# Designing a minibinder against RimI from Algoriphagus

The target is the ribosomal protein S18 acetylase RimI from Algoriphagus: MLGTEIDFAKSTDLEQIESLFLEIIESIPYYNDLAKENEIKRYKKVELEFKLAEDPFSIISAKQDGKVIGFCFSRFDDFTIWLEWFGISPNHQRQGIAKLLLEKLDFSAEARKCHKIWCDTRTENKRSSDVLEKNGFSKIVEIKNHWYGQDFFLWQKFISK

The starting design is a 90-residue minibinder: NNIFEYYDDEIFFDYLEYTIEAFGEHKDSSEKLQAIFTKQIKELAETKETRERVLKMLDDLLESDDVDDEEKEAVRAYKKLFLKVVEEMN

A model of the two together, with the target as the first chain:
């Protein structure tokens, strides 16, 4: 994608990332209010600052002309990467930006000798499930009545050597 | 073995450079954020090999013509904290 810069986030990006996260999560119909409230608390700007301090590779940004239009949150854990969240601006959907973010995460995981990336999605989240499948993730299991009483798929993707 | 022993020089340098950028924005920050950076430094300094690797990369940044004064200030502050933590570990 011409004009899309994919990079590890800098501290100066975090206000825009928080704003985009809020825009996305407030529009999601399959999150109940408690889930939205807790996710918003988890990814407030100050928490993103702690996250970058813990791991400078834990946040990836997608920018066009200096504007954050996508992000990916992750966590390194014992040579695996947990993919926590990814989001794309509603106005930039279907431009392959999610693929670019996940490719950067793949390179980060490989560089750090992680053998897999894994994550979950709500079963109602058809868009993310489609993105994950197209980007090499396989479903492990469905976990019924999980967080907030909602059903989740657990996914994994093995990183080639 | 220390996890940073698995990083090649390019990725290790990137790790440090992005860490220092984050540190520079918050070097006078809350006790919690300082504790997070201190914990990270303890992990980086766990072995003599990784300590020496970090210090060489920090010094290379300080000597580089491609690094501006603001970034060098952040590198100096990070190095000061790094050395303080290493001393306290002994």
């Amino acid at each position: 994608m011409l004009g899309t810069e994919i990079d590890f986030a800098k501290s100066t990006d975090l206000e825009q990332i928080e704003s985009l996260f809020l825009e996305i999560i407030e529009s999601i119909p399959y999150y109940n209010d408690l889930a939205k409230e807790n996710e918003i608390k988890r990814y407030k700007k100050v928490e993103l600052e702690f996250k970058l301090a813990e791991d400078p590779f834990s946040i990836i940004s997608a920018k066009q002309d200096g504007k954050v239009i996508g992000f990916c949150f992750s966590r390194f854990d014992d040579f695996t990467i947990w993919l926590e969240w990814f989001g794309i601006s509603p106005n930039h959907q279907r431009q392959g930006i999610a693929k670019l973010l996940l490719e950067k995460l793949d390179f980060s995981a490989e560089a750090r000798k992680c053998h897999k990336i894994w994550c979950d999605t709500r079963t109602e989240n058809k868009r993310s499930s489609d993105v994950l499948e197209k980007n090499g993730f396989s479903k492990i299991v469905e976990i019924k009545n999980h967080w907030y009483g909602q059903d989740f798929f657990l996914w994994q993707k093995f990183i080639s050597k | 073995n220390n996890i940073f022993e698995y990083y090649d020089d390019e990725i290790f340098f990137d790790y440090l450079e992005y860490t220092i950028e984050a540190f520079g924005e918050h070097k006078d920050s809350s006790e919690k954020l300082q504790a997070i950076f201190t914990k990270q430094i303890k992990e980086l300094a766990e072995t003599k090999e990784t300590r020496e690797r970090v210090l060489k990369m920090l010094d290379d940044l300080l000597e580089s013509d491609d690094v501006d004064d603001e970034e060098k200030e952040a590198v100096r502050a990070y190095k000061k904290l790094f050395l303080k933590v290493v001393e306290e570990m002994n």

The site on the target has a largely hydrophobic patch around P56, F57, F76 and F79, bordered by A111, R112 and K113. Next to it lie a helical face running from E49 to E54, with F50 exposed, and a polar edge at K10 and S11. The binder meets these surfaces with its N-terminal loop and first two helices.

All structures and binding outcomes here are computed predictions, and none comes from an experiment. Each round alters the working design, meaning the best one so far, and is compared with it.

## The binder's N-terminal loop and helix faces

In round 1, the Y7E variant is predicted to lose much of its affinity. The binder's Y7 rests against the target's R112, but with glutamate the model cannot place the binder reliably. An acid might seem a natural partner for arginine, yet the broad tyrosine ring apparently offers something that charge does not replace.

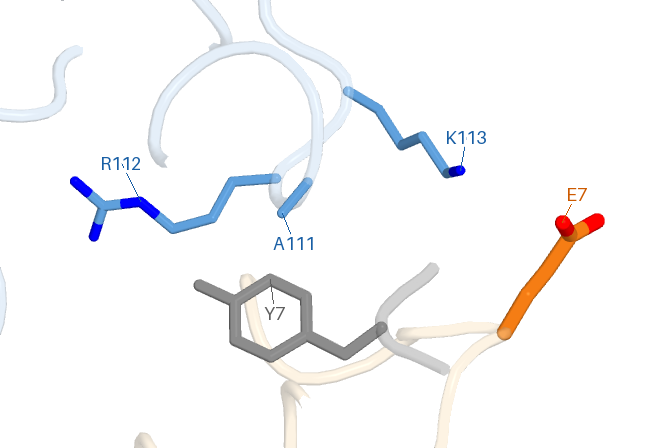
Y7E, overlaid on the earlier pose near target A111, R112 and K113, with the old side chain gray, the new one orange and target residues blue. In every panel, a dashed line is a polar contact in that particular model; the description keeps to bonds found in a majority of the models.

Round 2 tests T19S, which, per the model, probably leaves recognition of the target intact. Threonine and serine on helix 1 both only graze the target's P56, so the lost methyl group seems to matter little. The working design keeps T19.

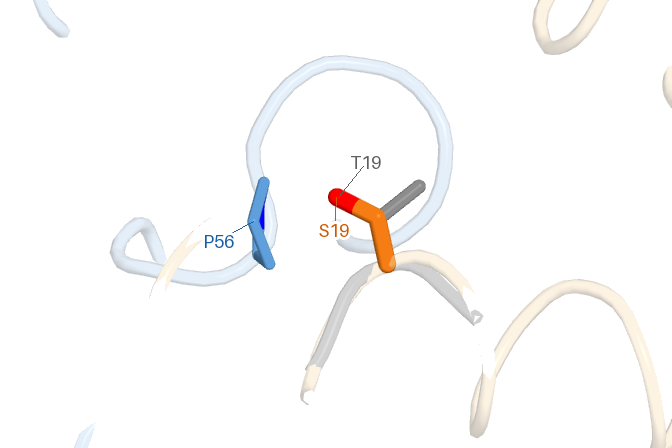
T19S beside target P56.

Round 3 pairs Y7F+I36W, and the predicted effect is to weaken binding greatly. Originally Y7 touches the target's R112, while I36 on helix 2 sits against target F50, A53 and E54. The variant has no dependable pose. Tryptophan may be too bulky there, or the tyrosine hydroxyl may matter; the pair cannot tell us which.

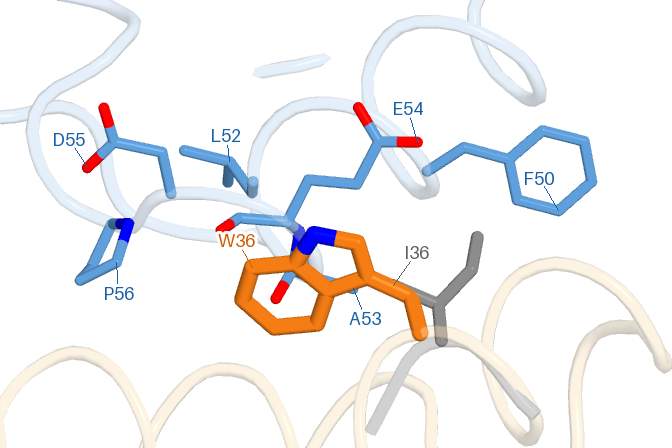
I36W, overlaid on the earlier pose, with target F50 and L52 through P56.

With S30L in round 4, predicted binding moves downward. The binder's loop serine only brushes the target's F50, whereas leucine packs against it. Elsewhere, binder I11 gains target F107 and binder D14 loses target F57. An added hydrophobic contact does not guarantee a better interface, and these contacts do not clearly explain the decline.

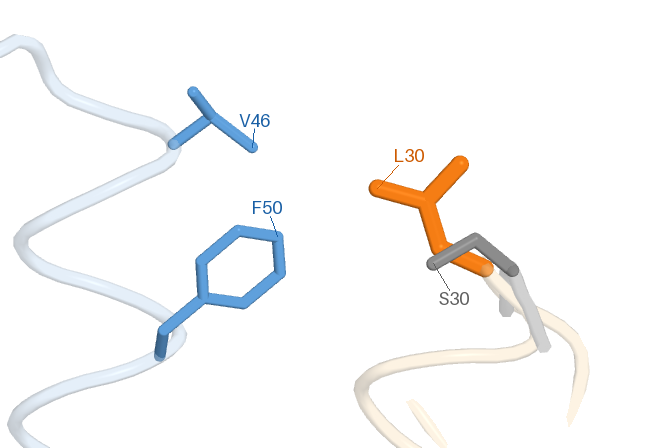
S30L near target V46 and F50.

Round 5 makes L33K, which is predicted to bind far worse than the working design. L33 on helix 2 lies against the target's F50, and with lysine no trustworthy pose emerges. A charged group is probably poor company for that aromatic ring. The starting sequence remains the working design.

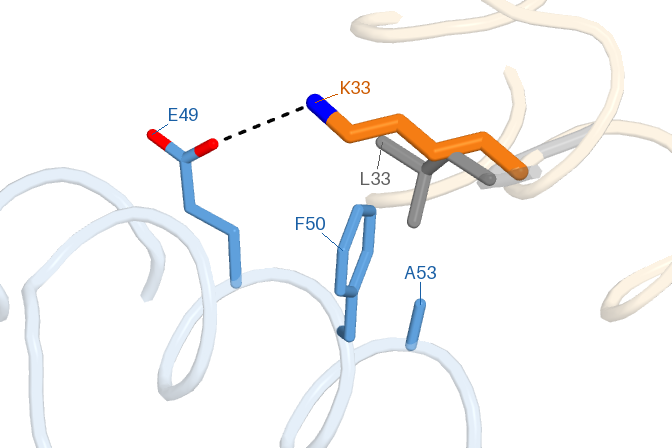
L33K with target E49, F50 and A53.

## Along the target's K10, S11 and E49–E54 helix

In round 6, the Y18N+H26L substitutions enhance predicted affinity. Both lie on helix 1. Y18 leans on the target's F8, whereas N18 hydrogen-bonds to target K10 and packs against P56. H26 touches target E49, and L26 reaches S11 as well.

New contacts also appear elsewhere: binder I11 meets target F107, binder A22 meets target L52, and binder E21 gains a hydrogen bond to target S11. The helix may be seating more closely, though neither change can be credited alone. Both enter the working design.

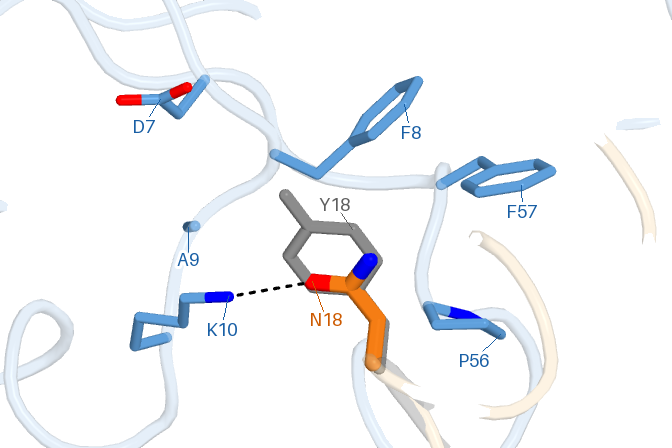
Y18N among target D7, F8, A9, K10, P56 and F57.

The L26V+L33F variant of round 7 loses affinity in the prediction. The shorter valine fails to hold leucine's contacts with target S11 and E49, and binder A22 loses target L52. F33 spreads beyond target F50 to E49 and A53. Lost reach at position 26 is a plausible cause, but the phenylalanine could also contribute.

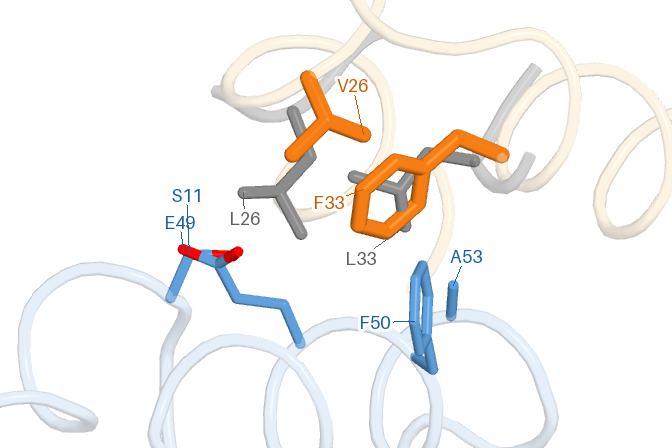
L26V+L33F with target S11, E49, F50 and A53.

Round 8 brings Q40N, which the model suggests probably enhances recognition. Q40 on helix 2 initially hydrogen-bonded to the backbone of target A53, but in the working design it only skims A53, E54 and P56. The shorter asparagine skims A53 and E54. Meanwhile binder L33 gains target E49, and binder E21 loses its hydrogen bond to the target's S11 backbone. These contacts give no clear reason for the gain. N40 is carried forward.

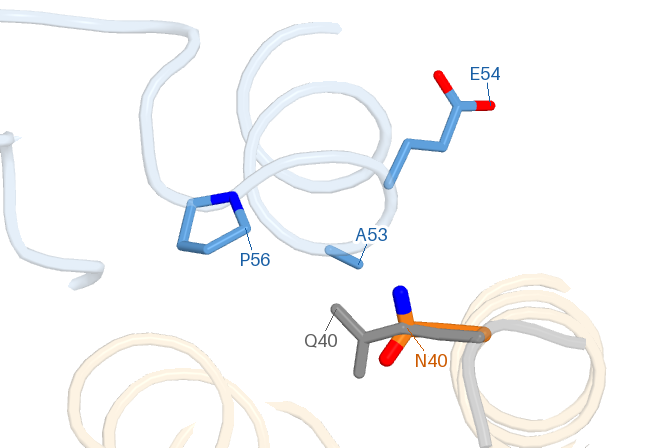
Q40N near target A53, E54 and P56.

In round 9, L26K weakens predicted binding. Lysine stays against the target's E49 and forms a salt bridge with it, but gives up leucine's contact with target S11. Binder A22 also loses target L52, and binder L33 loses target E49. An exposed ion pair, competing with water, seems not to repay the lost packing.

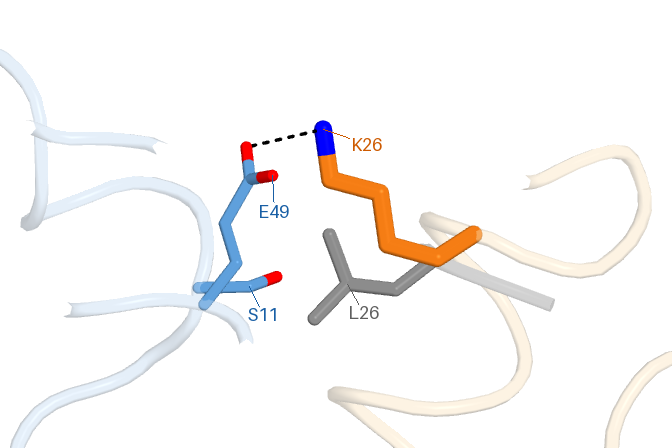
L26K with target S11 and E49.

## The loop beside the target's R112

Round 10 tries Y7D, and the computed direction of binding is downward. Aspartate makes no lasting contact with the target. Binder Y6 picks up the target's R112, which Y7 had covered, while binder I3 loses target F79. Both acids tried here fare worse than tyrosine, which suggests that R112 is better met by a ring than by a counter-charge.

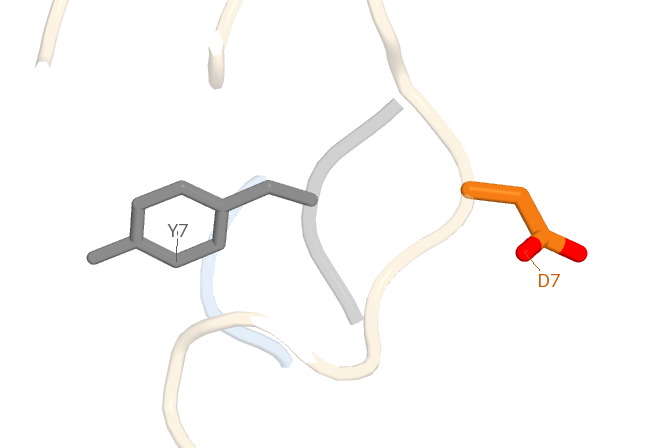
Y7D, with the old binder overlaid on the new pose and no target residue near enough to draw.

## The two helices against the target's S11, F50 and A53

Round 11 combines K32A+F37L on helix 2, and the variant is expected to bind far worse than the working design. Position 32 still touches target F50 and position 37 still touches target A53, though binder A22 loses target L52. Smaller side chains can keep the same neighbours while burying less surface. That may be the cost here, but it cannot be assigned to either change.

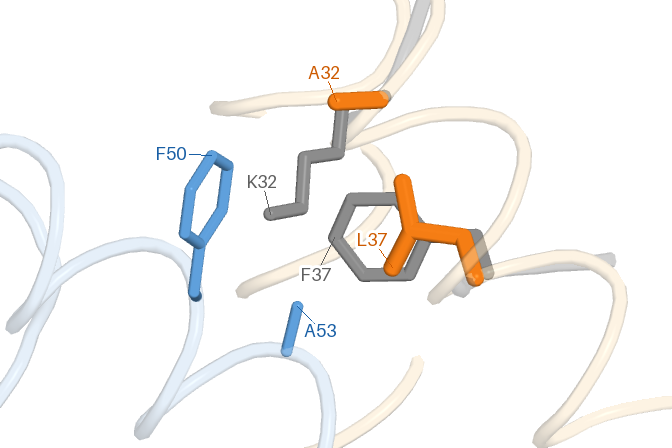
K32A+F37L with target F50 and A53.

The E21P substitution in round 12 sharply reduces predicted affinity. E21 lies along the target's K10, whereas proline merely grazes S11. The binder shifts, parting its I11 from target F57 and its L33 from target E49. Proline lacks the backbone NH needed for helical hydrogen bonding, so it probably distorts helix 1 as well as removing an acid beside a lysine.

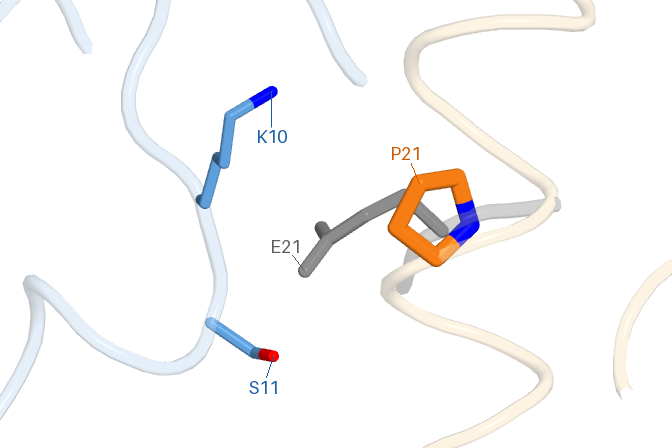
E21P near target K10 and S11.

In round 13, the A22W+E25A variant suffers a large predicted loss of affinity. A22 fits against the target's L52, and tryptophan extends to target K10, S11 and L14 too. E25 packs against target S11, which alanine hardly reaches. The big ring may crowd the interface despite its extra contacts, or the glutamate may be missed.

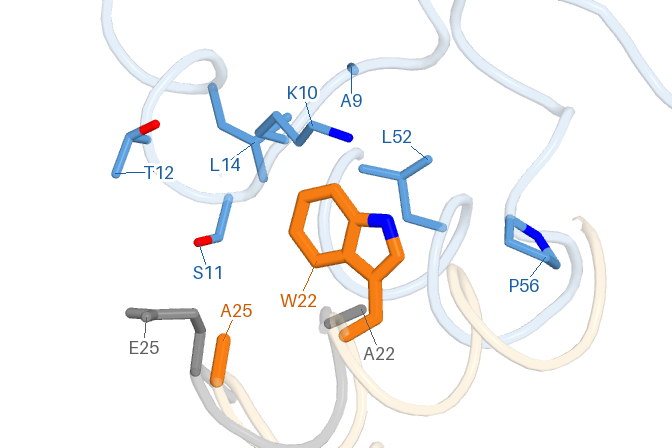
A22W+E25A with target A9 through T12, L14, L52 and P56.

Round 14 tests E25D, and per the model it probably improves recognition. Like glutamate, aspartate packs against the target's S11, but it adds a hydrogen bond to that residue. The charge is unchanged, so the likely advantage is geometry: a side chain one carbon shorter holds its carboxylate at a suitable distance. D25 joins the working design.

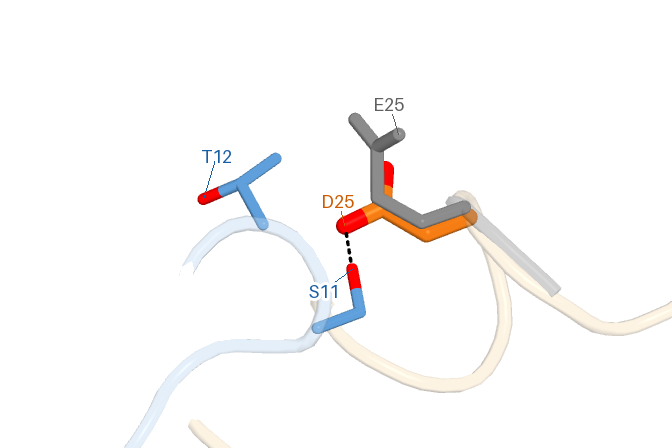
E25D beside target S11 and T12.

Round 15 applies L33K to this updated design, where it greatly weakens predicted binding. Lysine keeps leucine's contacts with target E49 and F50 and adds a salt bridge to E49, so the contacts alone do not explain the loss. Together with round 5, the result suggests that bringing a charge against F50 costs more than the ion pair returns.

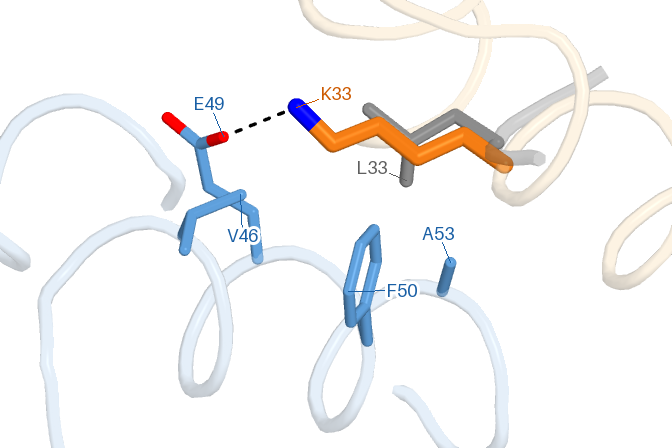
L33K with target V46, E49, F50 and A53.

## What the target asks of a binder

The best design carries Y18N+H26L+Q40N+E25D. Its interface is modelled with confidence, and it is predicted to bind far better than the starting design.

Its sequence is: NNIFEYYDDEIFFDYLENTIEAFGDLKDSSEKLQAIFTKNIKELAETKETRERVLKMLDDLLESDDVDDEEKEAVRAYKKLFLKVVEEMN

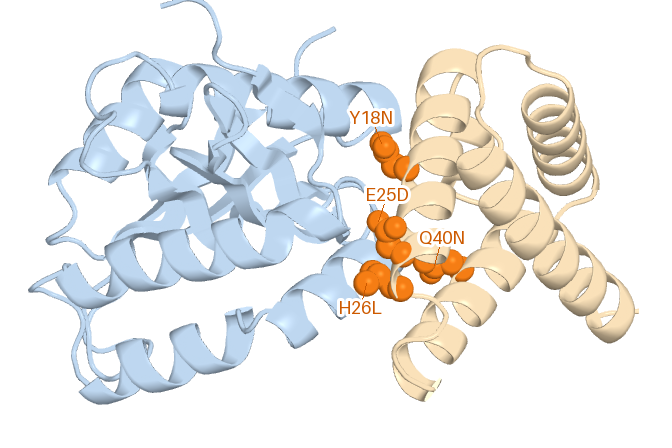
The final complex, with the target pale blue, the binder pale orange and side chains that differ from the start as orange spheres.

The predictions favor a mostly hydrophobic interface with a polar edge. In the binder's loop, I3 and Y6 cover target F79, and Y7 is best left as tyrosine against target R112. On helix 1, I11 and Y15 cover target F57. None of I3, Y6, I11 and Y15 was varied, so their support comes from the structure alone.

Further along helix 1, the favored set is N18 against target P56, E21 salt-bridged to target K10, a small A22 against target L52, D25 hydrogen-bonded to target S11, and L26 spanning target S11 and E49. Helix 2 covers the target's F50 and A53 with K32, L33, I36 and F37, and asparagine is preferred to glutamine at position 40. The evidence for positions 18, 22, 32, 36 and 37 comes only from paired changes.

The predictions argue against acids at binder position 7, proline at 21, leucine at 30, and lysine at 26 or 33, even when it pairs with the target's E49. On this surface, side chains that fit appear to count for more than extra contacts or complementary charges.